Interviewer: The target is a CarD-like/TRCF RNAP-interacting domain-containing protein from Bacillaceae, possibly a single domain of it, and the binder is an 87-residue miniprotein.

Target sequence: MLKGGDSVFYPFHGTGTIESTEFIREREYFKIFFPYRKLHVFVPSQSENQNGLRPIISLEQLEQVKLDFYDNGVPLPSSVSERSKVLDVKMKSGTTIEISQIIRDLMHFHTTDGRLSQSDKKIYKNAEEFLIGEIQEIKNISYDQASSDVKALVEERFKIDAPTFR

Starting design: PLSLYERVAEQGSVVLDFDLDHNGKRYRVRMEFVPSEDATEDEPLMDATIRAAEIDEDGNPLGEENVIVLIVRSAEEALDALKVVLS

A model of the two together, with the target as the first chain:
Amino acid sequence: MLKGGDSVFYPFHGTGTIESTEFIREREYFKIFFPYRKLHVFVPSQSENQNGLRPIISLEQLEQVKLDFYDNGVPLPSSVSERSKVLDVKMKSGTTIEISQIIRDLMHFHTTDGRLSQSDKKIYKNAEEFLIGEIQEIKNISYDQASSDVKALVEERFKIDAPTFR
Amino acid sequence: PLSLYERVAEQGSVVLDFDLDHNGKRYRVRMEFVPSEDATEDEPLMDATIRAAEIDEDGNPLGEENVIVLIVRSAEEALDALKVVLS
């Protein structure tokens, strides 16, 4: 059961902290703060599994995500629009493993099949930031340390310098 | 006249800009409403993004913006959530 003080992940927003439970017009919400954007999100507390709000994963679960990073997966489509659809499904799920698969699958595409489109680079950047933010909370480490961990994972898996997209 | 929800459904988005006096401070507020994926015929939901910054008498911002995101049925719900944050 989620409560005040819990670290959570919310799809498309990343990792935040539940500050309180609020009643607004007789509906109960979690008030969640995302410090880097100075963003508050109110998520209905009683919505069954439809908002994607979840606790951050455990360190043991993160190790399983890292093992999955070495799986070859299924090659991404060569069409930019079809590739974006596949990746958007993963982004919408909000699970750590599927977010890491976005990074994995785009890097595989980059190294084998073609250059990343502008859409691909934006998706990669967003997935990378979400993974960095969650690892930061899982390990209680700085952003710079978590960013280095993610880039090292990519560099070790693919034997190239991890890209930085703006 | 069309409701906010009907305007959002027809136009894809609606933006409201206004100033708010709350607890002795003045804020410049922008609310953007778009269709919610969770909306049904029986529950007309919108995704709201609210940006609010305290302003001085000349309209100059006094600090950083507060940003709030939520799913709402009305602008009144969005305003109530803003007031919780500004408290």

How does this design sit?

Designer: Every structure and binding effect here is computed rather than measured. The binder's fourth strand pairs with a target strand, Val67 and Val69 making backbone hydrogen bonds to the target's Lys38, His40 and Phe42. The binder's Ile68 and Leu70, with Ala81, Val84 and Val85 from its second helix, gather around Phe42. Binder Glu37, Glu43, Glu64 and Asp80 form salt bridges with target Lys92, Arg27, Lys38 and Arg25, respectively.

Interviewer: The first mutant is Ser3Thr/Ile68Val. Ser3, in a binder loop, has no lasting target contact, while Ile68 rests on Phe42. Good or bad for predicted binding?

Designer: Neither, so the starting design remains the incumbent, our best so far. Thr3 makes no stable contact, and Val68 still reaches Phe42, suggesting that a slightly smaller branched side chain suffices. Elsewhere, binder Arg73, Glu76 and Glu77 pick up contacts with target Arg27, Arg25 and Tyr29, without evident benefit.

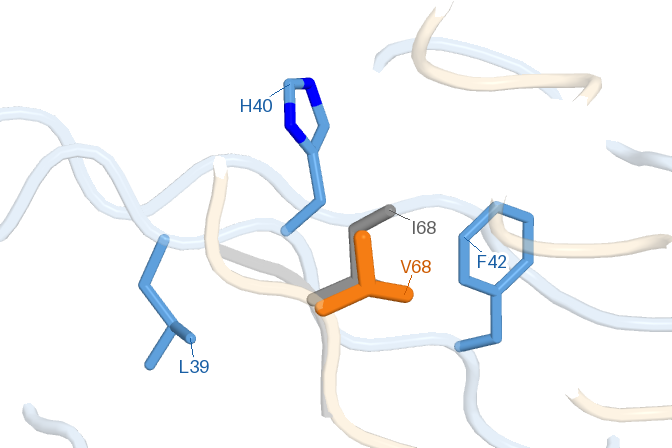
Ile68Val is shown near Leu39, His40 and Phe42, with the old side chain gray, the new one orange and target residues blue. These views use one predicted model apiece and draw its polar contacts as dashes; the text follows the consensus of the predictions, so the two can differ.

Interviewer: Glu77Lys/Ala81Leu changes the second helix, where Glu77 lies against the target's Arg25 and Ala81 against Phe42. Is it predicted to gain or lose affinity?

Designer: It is predicted to lose a great deal, and no reliable binding arrangement emerges. Lysine may repel Arg25 and leucine may crowd Phe42, but their effects cannot be separated.

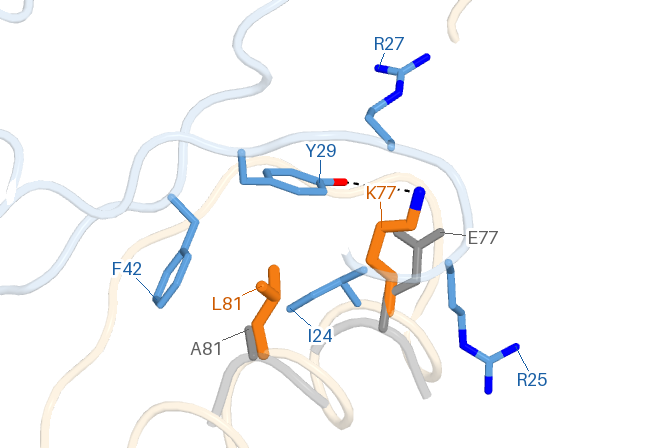
Glu77Lys/Ala81Leu is shown with target Ile24, Arg25, Arg27, Tyr29 and Phe42.

Interviewer: Take Glu37Trp/Glu65Asp, both in binder loops. Glu37 pairs with the target's Lys92, and Glu65 grazes Lys38. Is binding lost?

Designer: Yes, predicted binding declines, and the mutant's placement is uncertain. Tryptophan cannot keep the salt bridge, a plausible cost, though the shorter acid at 65 could also contribute.

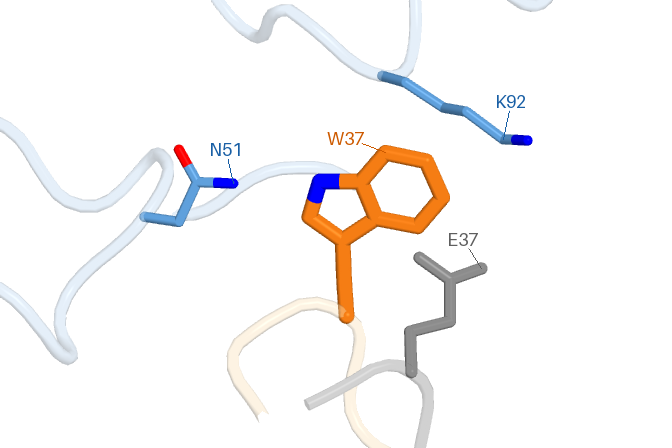
Glu37Trp is shown with target Asn51 and Lys92.

Interviewer: Ser74Asp alters a loop residue with no persistent target contact. Would this mutant be expected to bind less well than the incumbent?

Designer: Yes, much weaker binding is predicted, with no trustworthy docking. The contacts don't explain it. Perhaps serine helps shape the turn into the binder's second helix.

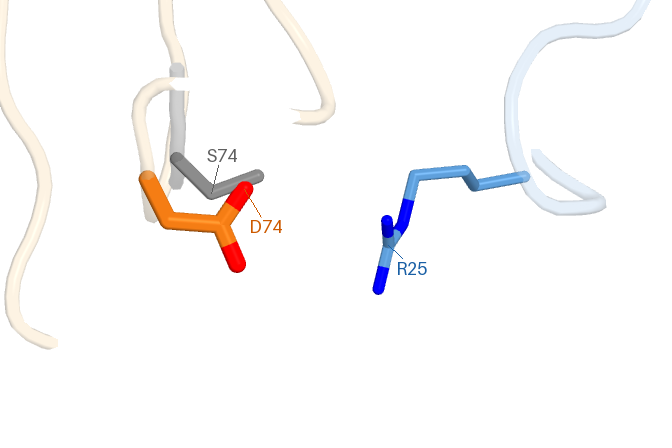
Ser74Asp is shown with target Arg25.

Interviewer: In Val69Ala/Leu70Gln, Val69 is backbone-paired with the target's His40 and Phe42, and Leu70 leans on Phe42. How do you evaluate the effect on predicted affinity?

Designer: Predicted affinity falls sharply, and the binder finds no convincing position. Alanine offers little side chain to pack and favors strands less, while glutamine puts a polar group beside an aromatic ring. Either could be responsible.

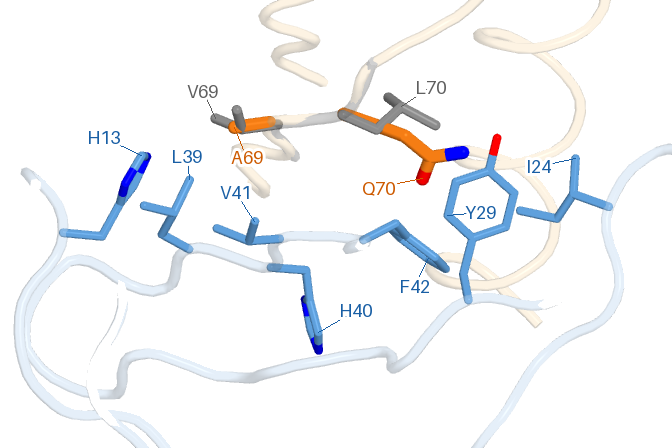
Val69Ala/Leu70Gln, laid onto the earlier design's pose, is shown with target His13, Ile24, Tyr29, Leu39, His40, Val41 and Phe42.

Interviewer: Asn66Glu/Val67Ser sits on the fourth strand. Asn66 brushes the target's Lys38, while Val67 touches Leu39 and makes backbone bonds to Lys38 and His40. Good or bad?

Designer: Good, by prediction, and this becomes the incumbent. Glu66 just reaches His40. Ser67 keeps the Leu39 contact and the His40 bond, but not the Lys38 bond. Elsewhere, binder Arg73 settles against target Arg27, and Glu43 loses its salt bridge there. These contacts don't account for the gain. Added negative charge may suit the target's Arg37 and Lys38, but neither replacement can take the credit alone.

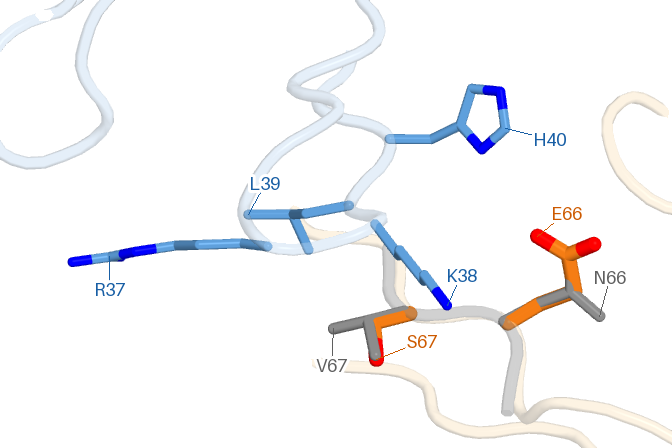
Asn66Glu/Val67Ser is shown with target Arg37, Lys38, Leu39 and His40.

Interviewer: On that background comes Val69Ile/Val84Ala. Val69 now lies against the target's Leu39 and Val41, and Val84 against Glu22 and Phe42. Is affinity expected to rise or fall?

Designer: It is expected to fall. Ile69 keeps the backbone pairing and Leu39 but loses Val41. Ala84 gives up both packing partners and makes a backbone hydrogen bond to target Lys31. Thinner packing at either position could explain the decline.

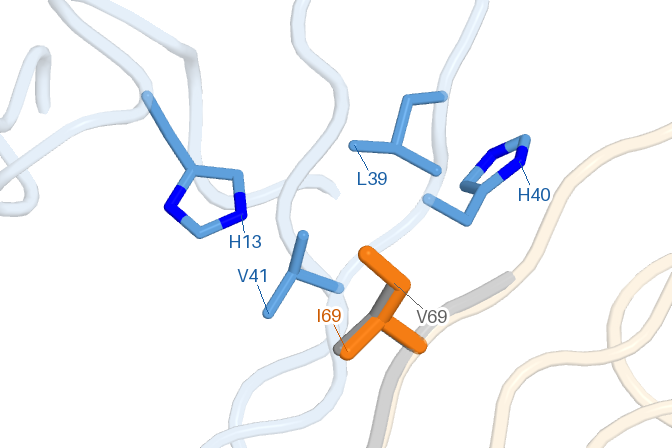
Val69Ile is shown with target His13, Leu39, His40 and Val41.

Interviewer: Glu66Arg replaces a residue that only skims the target's His40. Is binding lost?

Designer: Yes, predicted binding drops steeply. Arg66 holds no lasting contact. Since so little direct contact is lost, I suspect charge: a positive side chain replaces a negative one near a basic stretch of the target.

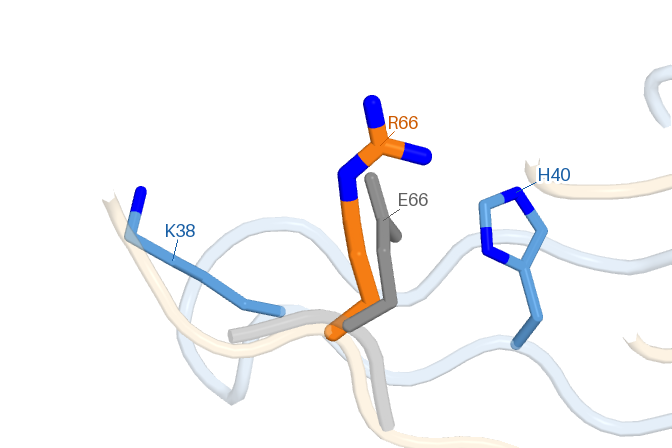
Glu66Arg is shown with target Lys38 and His40.

Interviewer: With Val85His, the original helix residue nestles against the target's His40 and Phe42. Would you expect this mutant to bind less well?

Designer: Yes, it is predicted to bind far less well, and its placement is unreliable. A larger, polar ring probably fits poorly where a compact hydrophobic side chain meets two target rings.

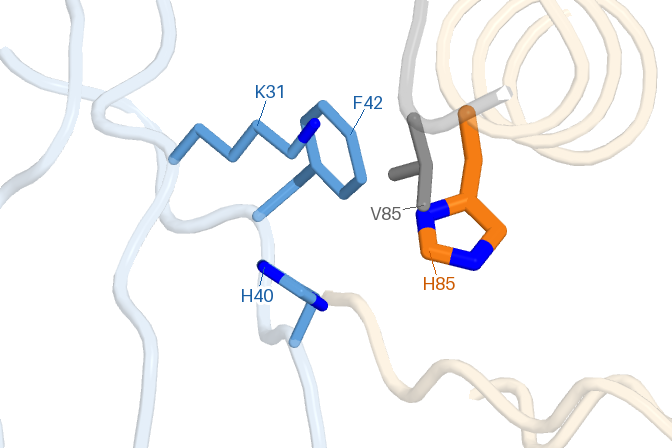
Val85His is shown with target Lys31, His40 and Phe42.

Interviewer: Consider Ile68Phe/Glu76Gln. Ile68 touches the target's Phe42, and Glu76, on the second helix, now touches Arg25. What happens to computed affinity?

Designer: It decreases greatly in the prediction, leaving no dependable model of the complex. Position 68 tolerates valine, but phenylalanine may be too bulky. Removing a negative charge beside Arg25 may hurt too.

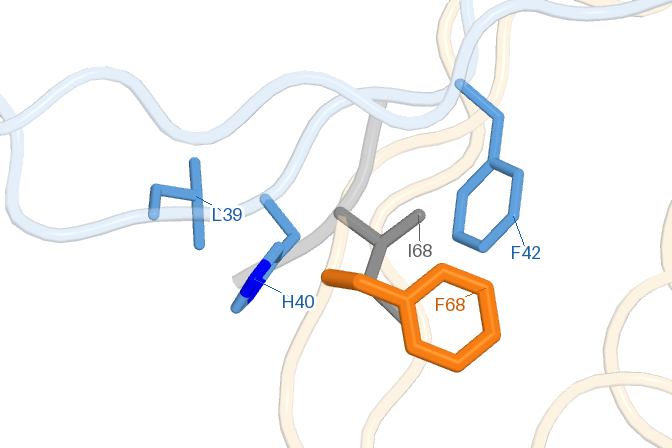
Ile68Phe is shown with target Leu39, His40 and Phe42.

Interviewer: For Ser67Asn, the serine contacts the target's Leu39 and is backbone-bonded to His40. Good or bad for binding?

Designer: Neither, as modelled, so serine stays. Asparagine preserves both interactions. The hydrogen bond belongs to the main chain, which probably leaves some freedom in the side chain.

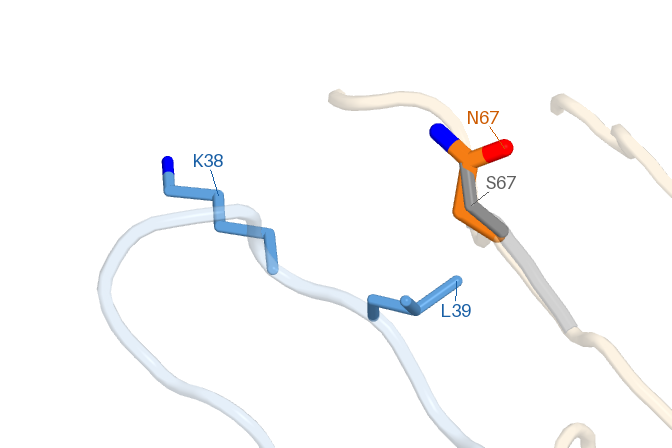
Ser67Asn is shown with target Lys38 and Leu39.

Interviewer: What about Arg73Pro? This loop arginine hydrogen-bonds to the backbone of the target's Arg25 and lies against Arg27, despite their like charges. A likely gain or loss?

Designer: Likely neither; affinity is predicted to hold, and the incumbent stands. Proline loses the hydrogen bond and hardly reaches Arg27, but binder Glu43 and Glu77 both gain salt bridges to that arginine. The losses and gains may cancel.

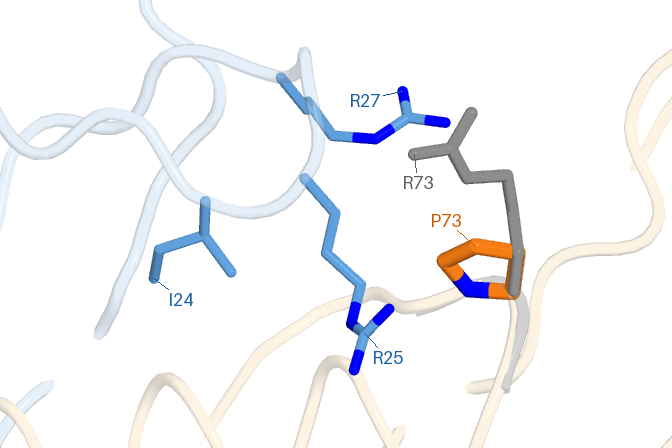
Arg73Pro is shown with target Ile24, Arg25 and Arg27.

Interviewer: Ala81Arg changes the helix alanine that faces the target's Phe42. Is binding lost?

Designer: Yes, heavily, according to the prediction, and no credible complex forms. Together with the mutant carrying leucine here, this suggests little room beside Phe42. Arginine also brings positive charge toward an already basic surface.

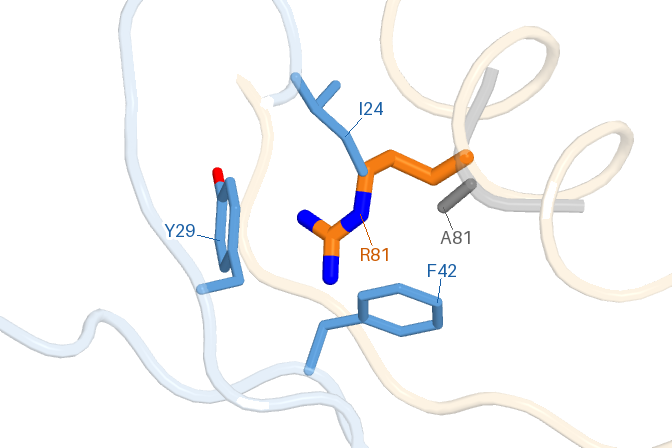
Ala81Arg, laid onto the earlier design's pose, is shown with target Ile24, Tyr29 and Phe42.

Interviewer: In Val69Glu, the valine packs against the target's Leu39 and Val41 and is backbone-paired with His40 and Phe42. Would this mutant be expected to bind less well than the incumbent?

Designer: No, better binding is predicted, and this is the new incumbent. Glu69 keeps all those contacts, adding a hydrogen bond to target His13 and a salt bridge with Arg37. Its methylene groups apparently supply the packing while its carboxylate reaches polar partners, something alanine, valine and isoleucine cannot do.

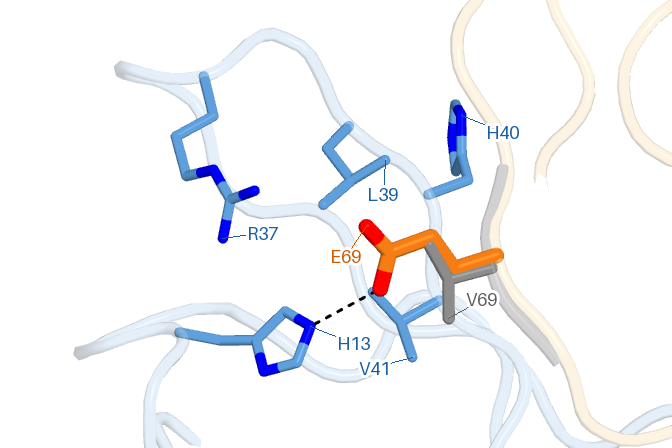
Val69Glu is shown with target His13, Arg37, Leu39, His40 and Val41.

Interviewer: Now evaluate Val84Ile on that design. The valine sits against the target's Glu22 and Phe42.

Designer: Predicted affinity increases, so this replacement is carried forward. Ile84 keeps both partners and also reaches target Ile24. The extra carbon seems to fill available space, consistent with the lost packing in the mutant carrying alanine here.

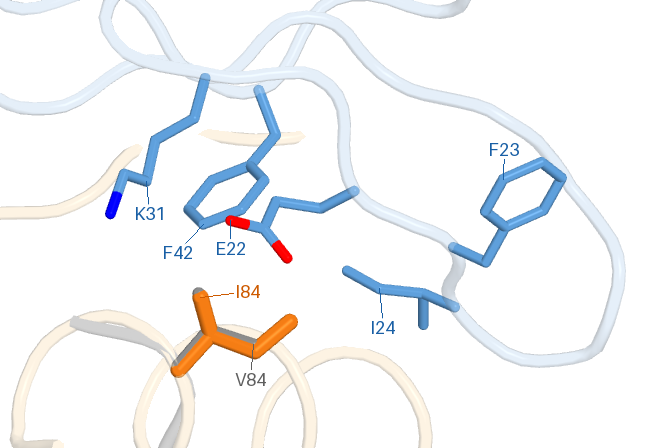
Val84Ile is shown with target Glu22, Phe23, Ile24, Lys31 and Phe42.

Interviewer: In Arg73Glu/Glu76Gln, Arg73 starts out against the target's similarly charged Arg27, and Glu76 lightly touches Arg25. Good or bad?

Designer: Bad, by prediction. Glu73 packs against Arg27 and forms a salt bridge with it, while Gln76 has no stable contact. The contacts leave the decline unexplained. Both mutants containing Glu76Gln fare worse, so that charge may matter, but neither isolates it.

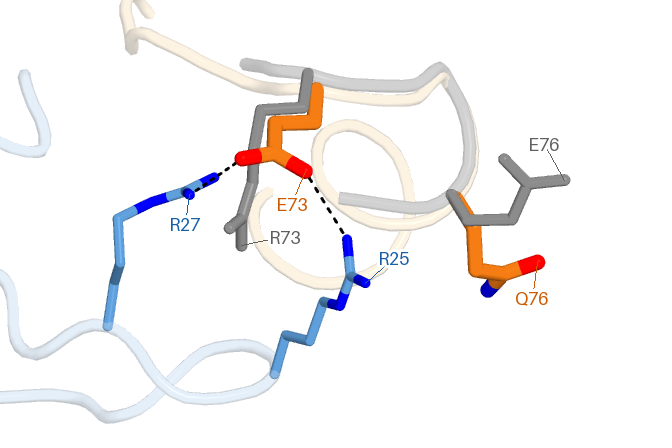
Arg73Glu/Glu76Gln is shown with target Arg25 and Arg27.

Interviewer: Which design is best overall?

Designer: The one carrying Asn66Glu/Val67Ser/Val69Glu/Val84Ile. It is predicted to bind far better than the starting design, and its interface is modelled with confidence.

Final design: PLSLYERVAEQGSVVLDFDLDHNGKRYRVRMEFVPSEDATEDEPLMDATIRAAEIDEDGNPLGEEESIELIVRSAEEALDALKIVLS

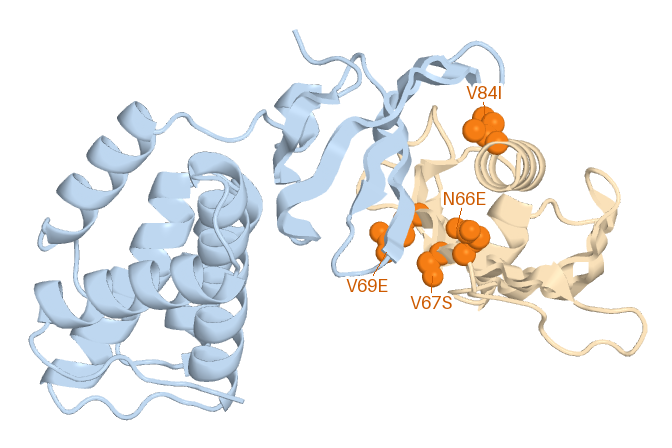
The whole final complex is shown with the target pale blue, the binder pale orange and the side chains that differ from the start as orange spheres.

Interviewer: What does this target want from a binder?

Designer: The predictions favor a strand paired through binder positions 67 and 69 with the target's His40 and Phe42, and a close-fitting hydrophobic cluster around Phe42. That means isoleucine or valine at 68, leucine at 70, a small alanine at 81, isoleucine at 84 to reach target Ile24, and valine at 85.

Around that cluster they favor acids facing the target's basic residues. Glutamate at 69 is the clearest case, combining packing with bonds to His13 and Arg37. The best design also keeps binder Glu37, Glu64 and Asp80 paired with target Lys92, Lys38 and Arg25. Position 67 accepts serine or asparagine, and 73 arginine or proline.

The predictions argue against arginine at 66 or 81, histidine at 85 and aspartate at 74, so even an acid must be well placed. Less certainly, because those replacements come in pairs, they discourage bulk at 68, polarity at 70, shrinking 84, and removing the acids at 37, 76 and 77.